Client: What is the starting design, and how does it sit on its target?

Consultant: The target is heat shock protein 15 from Pseudomonadota, and the design is an 80-residue helical minibinder.

Target sequence: MAKSKDTDNNSNSLQKVRLDKWLWAARFYRTRSLAKQAIEGGKVHFAGSRVKTSKEISVGDELTIRQGSATAMTEKTVVVKDLSVQRGNATVAQALYEETEESIKRREYFAEQRKLANLARPDTKPNKKQRRDLQRFKYQAD

Starting binder: MDELIKILKELLESEDFDYYLAFQTLDLLVRLLIAKNGKYADEIYKRLEEIYDTYDKEEARRMMKELLEWLEKIIEEMEQ

Predicted complex (target, then binder):
């Protein structure tokens, strides 16, 4: 496995990159065409809004990326840490962004709740806990 | 289910509408309902899929409200 470098790619070399190319470079999609399709299908949002495939992004921008089907949907909120127009290995790609801790917590929470609901064992005592947890996530998302 | 409905109503009426939180809460409610009453499962999942495929945030919010209203009626039928 190739060792990644802490990349300071010299942000002055790239100031903006097309969103579809960046998504491909960051390995969210296997091809640039799939990245474009995801943007056109409303699965990628900038500041909570749908964007066009021509959208350009910069370091510091926040993106939400929805993957999966309606019944197995995940959403990741990431902050762009670096720009690239080339697709490197997985380690290089992971250096291009950082998923927010709130995003990780929300994905893990719903994955666990979905697992419990699929077992048909709704826990009536945690209903009040669910309310507090969901309200906490709403406030922390900002 | 009552607490999830209450939470979902608050999310759907919130000034700062959070699509992801609302959608996932709605999905949980749907799963719990279908586990008790599968009669409408195909139609409910069809509507959920339509919401997921709706990229306009306000339209999706409206569709979530409509689905929740229908789910509440189904739940009332179950309790009679």

Every structure and binding outcome here comes from computation, not experiment. The binder's second helix lies along the target helix running from Arg106 to Ala120. Its third helix meets the target loop around Ala70, and its first touches target Arg131, Leu134 and Gln135.

Client: What does the first round, Q24M in the second helix, do?

Consultant: It is expected to enhance affinity. Binder Gln24 rests against target Phe110; methionine keeps that contact and adds target Arg114. A flexible, nonpolar chain plausibly suits both the ring and the arginine's hydrocarbon stem. This becomes the best design so far, on which subsequent mutations are made.

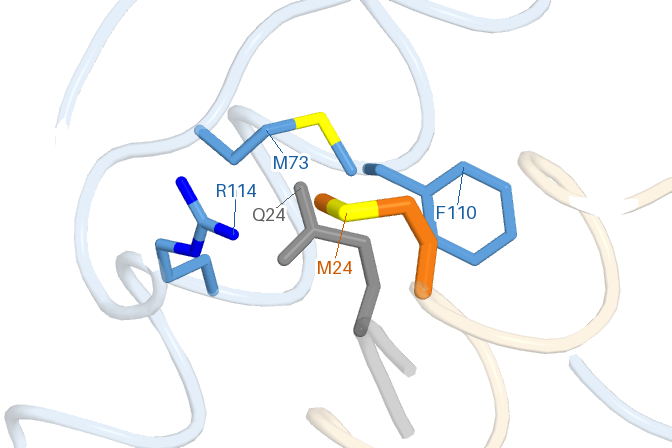
Q24M near target Met73, Phe110 and Arg114, with the old side chain gray, the new one orange and target residues blue. These views use one predicted model apiece and draw its polar contacts as dashes; the text counts only contacts that most of the models share.

Client: What about E3D, in the first helix?

Consultant: The modelled interaction is essentially unchanged. Binder Glu3 has no stable partner, while aspartate forms a salt bridge with target Arg131. Such bridges often yield little when exposed to water. Glu3 stays.

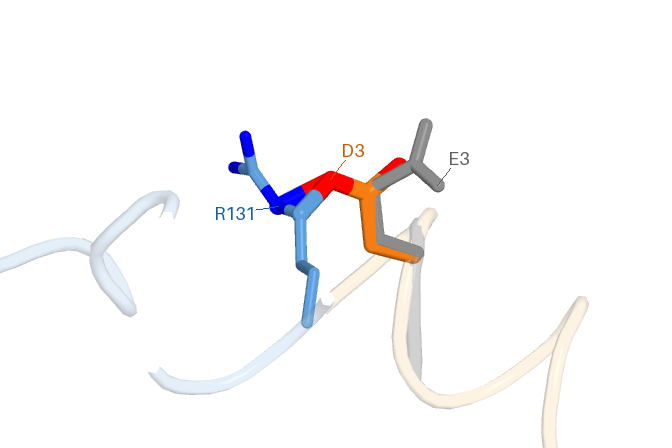
E3D beside target Arg131, with the old binder overlaid on the new pose.

Client: And K36I, in the second helix?

Consultant: That is expected to reduce affinity, so it is dropped. Neither lysine nor isoleucine steadily touches the target, leaving the loss unexplained by contacts.

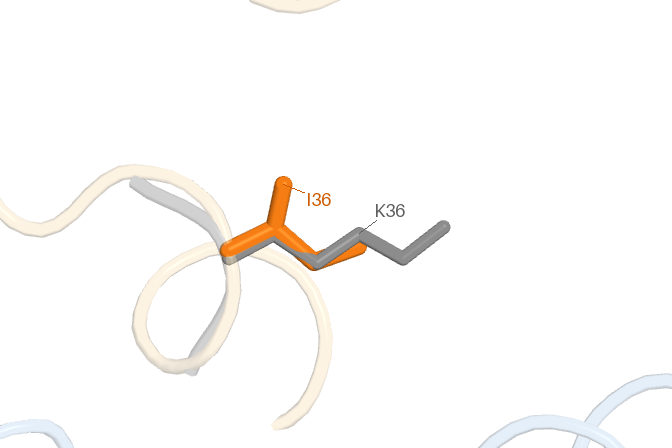
K36I, with the old binder overlaid on the new pose and no target residue near enough to draw.

Client: How does E49R fare in the third helix?

Consultant: The modelled interaction gets stronger, and Arg49 is kept. Binder Glu49 only grazes target Ala70, whereas arginine packs against it. Binder Met1 and Leu4 also reach target Pro126, and binder Glu3 pairs with target Arg131, so the benefit may not be entirely local.

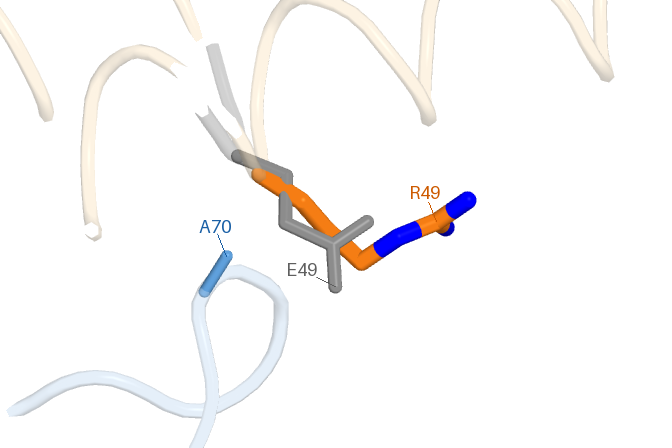
E49R next to target Ala70.

Client: What happens with E3R and L21F together?

Consultant: The pair is expected to reduce affinity and is set aside. Binder position 3 trades its salt bridge with target Arg131 for contacts with the target's end, Gln140 to Asp142. In the second helix, binder Leu21 touches target Phe110, Phe137 and Lys138, but phenylalanine retains only Phe110. This round alone cannot separate their effects.

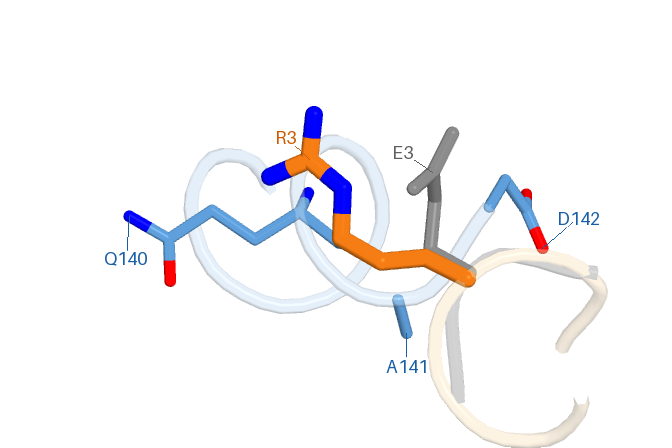
E3R with target Gln140, Ala141 and Asp142.

Client: And L21F by itself?

Consultant: The modelled interaction gets much weaker, so Leu21 stays. Target Phe137 and Lys138 again lose contact, and the binder's first helix lets go of target Pro126 and its Arg131 salt bridge. The rigid ring probably fits poorly, and Arg3 may have cushioned the loss in the previous round.

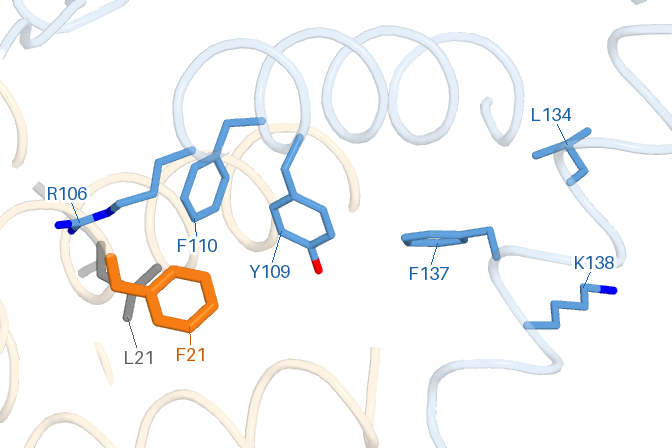
L21F among target Arg106, Phe110, Phe137 and Lys138.

Client: What comes of L28Y, midway along the second helix?

Consultant: It is expected to reduce affinity sharply and is discarded. Binder Leu28 lies against target Phe110 and Gln113. Tyrosine keeps Gln113, reaches target Ala117 and hydrogen-bonds to target Gln130, but gives up Phe110. It may be too bulky for this spot.

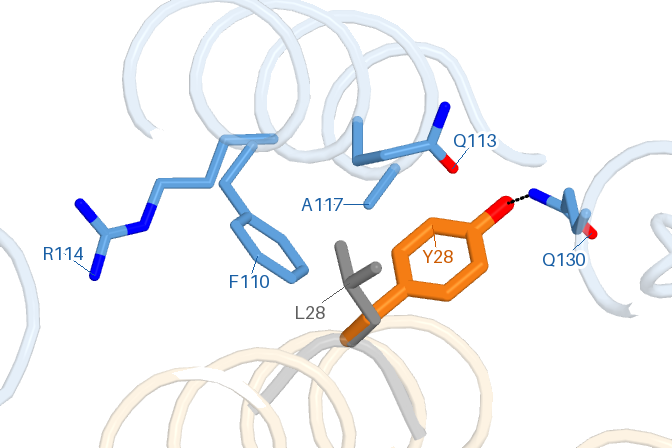
L28Y with target Phe110, Gln113, Ala117 and Gln130.

Client: How about L28I with Y55P?

Consultant: Together they are expected to enhance affinity, and both carry forward. Binder Ile28 keeps target Gln113 and exchanges Phe110 for Arg114, so losing Phe110 here need not be costly. In a binder loop, Pro55 touches target Gly41 just as tyrosine does. Compact packing or a stiffer loop could help, but neither mutation is isolated.

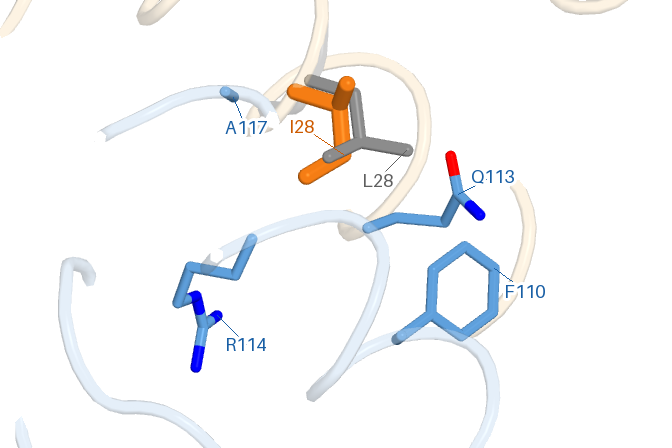
L28I near target Phe110, Gln113 and Arg114.

Client: What does L21F do on this background, alongside R49D?

Consultant: The modelled interaction gets weaker, and neither is adopted. Leucine and phenylalanine at binder position 21 now both touch target Arg106 and Phe110, while binder Asp49 only brushes the target Ala70 that arginine packs against. Both changes are suspects, given the earlier rounds.

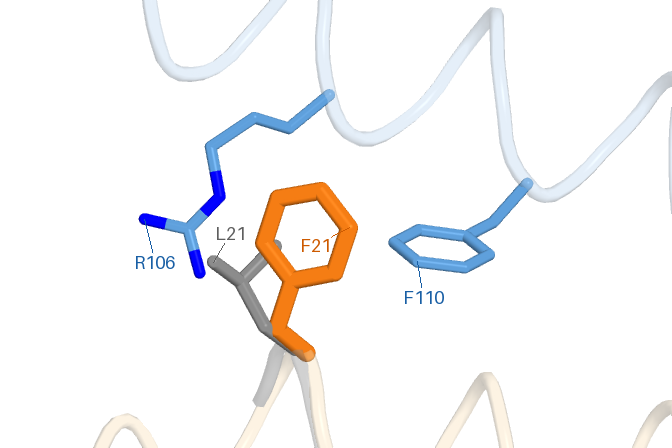
L21F beside target Arg106 and Phe110.

Client: And I7R, in the first helix, with L21P?

Consultant: This combination is expected to enhance affinity and becomes the best design so far. By now binder position 7 has no steady partner as either residue. Binder Pro21 keeps leucine's contacts with target Arg106 and Phe110, and proline is often tolerated near a helix's start. Binder Met1 and Asp2 gain backbone hydrogen bonds to the target's end, though binder Met24 loses target Met73 and binder Ile28 loses target Arg114. The credit cannot be divided.

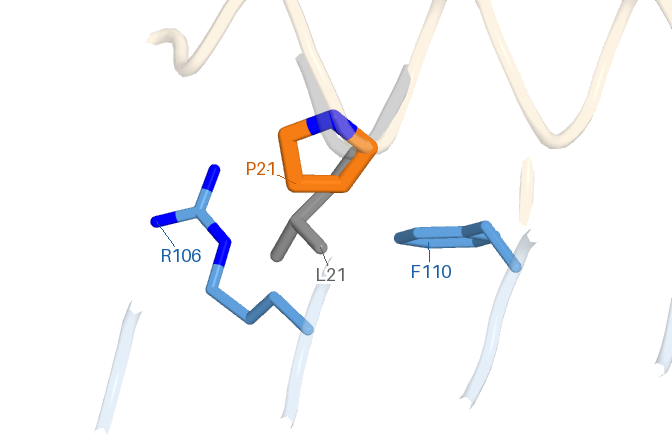
L21P against target Arg106 and Phe110.

Client: What is the effect of Y20D, early in the second helix?

Consultant: The modelled interaction gets far weaker, so Tyr20 remains. That binder ring spans target Met73, Thr74, Glu75, Arg106 and Phe110. Aspartate gains a salt bridge with target Arg66, but abandons most of this patch and sits near the like charge of Glu75. Broad packing appears to be worth more than the ion pair.

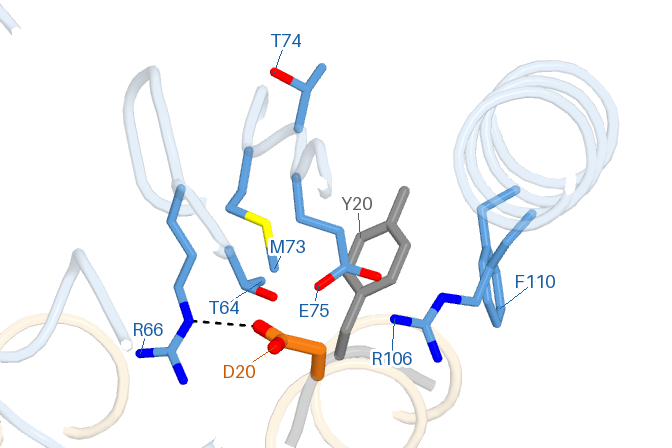
Y20D among target Arg66, Met73, Glu75, Arg106 and Phe110.

Client: What about A35K in the second helix with Y45L in the third?

Consultant: They are expected to reduce affinity and are left out. Binder Ala35 sits against target Ala120, whereas lysine hydrogen-bonds to the backbone of target Asn118 instead. Binder Leu45 scarcely reaches target Thr71, on which tyrosine rests. Binder Met1 and Asp2 also lose their hydrogen bonds to the target's end. Either mutation could be responsible.

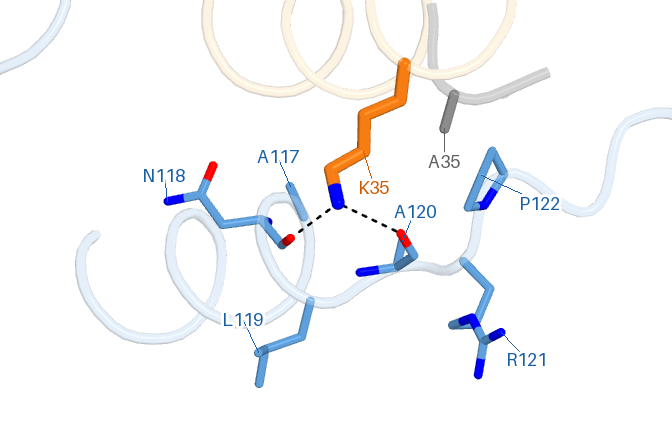
A35K near target Asn118 and Ala120.

Client: And A35L with Y45H?

Consultant: Here too the modelled interaction gets weaker, and neither is retained. Binder Leu35 keeps target Ala120 and adds Arg121, but binder His45 has no lasting contact, and binder Glu3 and Leu4 lose backbone bonds to target Ala141. Both pairs loosen the hold on target Thr71, suggesting that tyrosine's reach matters, although both also enlarge position 35.

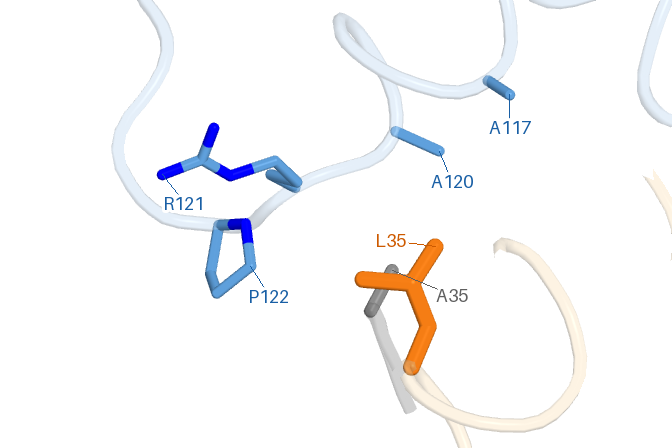
A35L beside target Ala120 and Arg121.

Client: How do M24Q and L32M fare, both in the second helix?

Consultant: The pair is expected to reduce affinity and is rejected. Binder Gln24 keeps target Phe110 but swaps Arg114 for Met73. Binder Met32 touches target Ala117 and Phe137, as leucine does. The first round makes the return to glutamine the likelier cause, without clearing L32M.

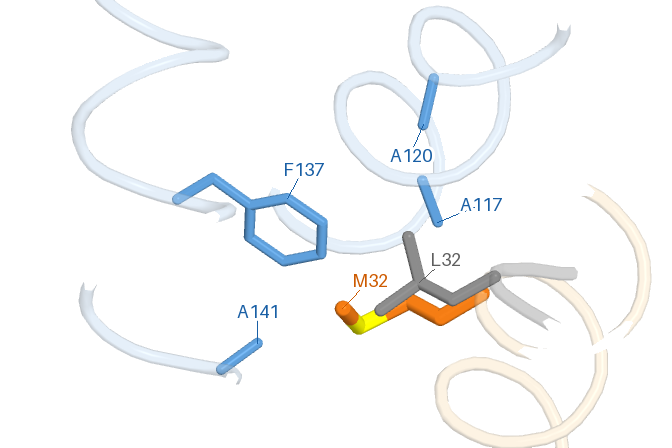
L32M with target Ala117 and Phe137.

Client: What does D18E do, in the loop before the second helix?

Consultant: Predicted affinity stays about level, and Asp18 is kept. Either acid forms a salt bridge with target Arg106. Glutamate avoids the nearby like charge of target Glu75, while binder Pro21 loses contact with Arg106; these effects may cancel.

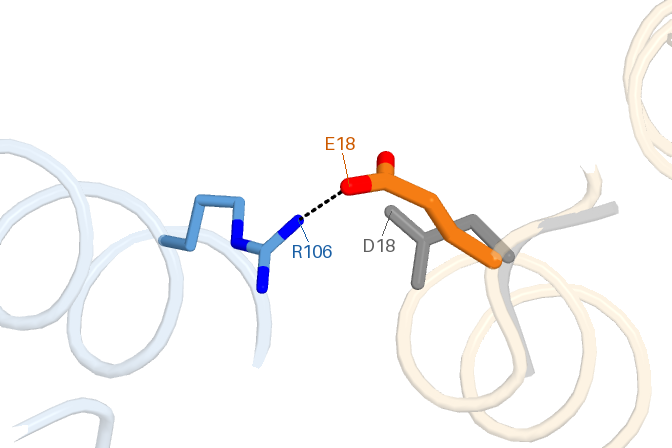
D18E next to target Arg106.

Client: And M24Y?

Consultant: The modelled interaction gets much weaker, so Met24 stays. Tyrosine keeps target Phe110 but leaves Arg114 for Met73 and Glu75, hydrogen-bonding to the latter's backbone. Binder Tyr20 shifts from target Thr74 and Arg106 toward Thr64 and Arg66, suggesting that the new ring crowds it out.

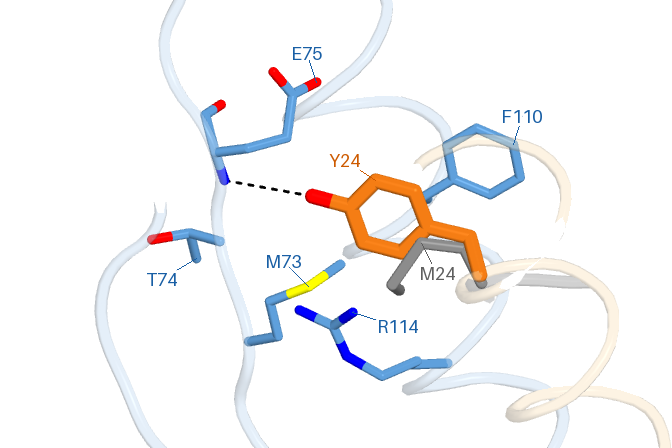
M24Y among target Met73, Glu75, Phe110 and Arg114.

Client: Which design comes out best overall?

Consultant: The one carrying I7R, L21P, Q24M, L28I, E49R and Y55P. Its modelled interaction is far stronger than the starting design's, and its interface is confidently predicted.

Final binder: MDELIKRLKELLESEDFDYYPAFMTLDILVRLLIAKNGKYADEIYKRLREIYDTPDKEEARRMMKELLEWLEKIIEEMEQ

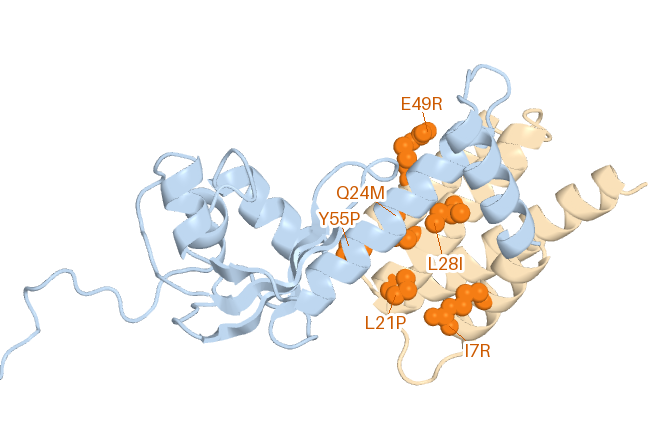
The final complex, with the target pale blue, the binder pale orange and side chains that differ from the start as orange spheres.

Client: So what does this target want from a binder?

Consultant: The predictions favor close, largely nonpolar packing by the binder's second helix: a broad aromatic at 20 between target Met73 and Phe110, methionine at 24 spanning target Phe110 and Arg114, and compact aliphatic residues at 21 and 28. Proline and isoleucine serve there, though each arrives with another mutation.

Around that core, they favor an acid at binder 18 facing target Arg106, arginine at 49 against target Ala70 and, less certainly, tyrosine at 45 on target Thr71 and alanine at 35. Binder Arg31 and Tyr52 hydrogen-bond to the backbones of target Thr71 and Gly68 respectively, but are never varied.

The predictions argue against aromatic rings at binder 21, 24 and 28, isoleucine at 36, and giving up snug packing for a new salt bridge or hydrogen bond.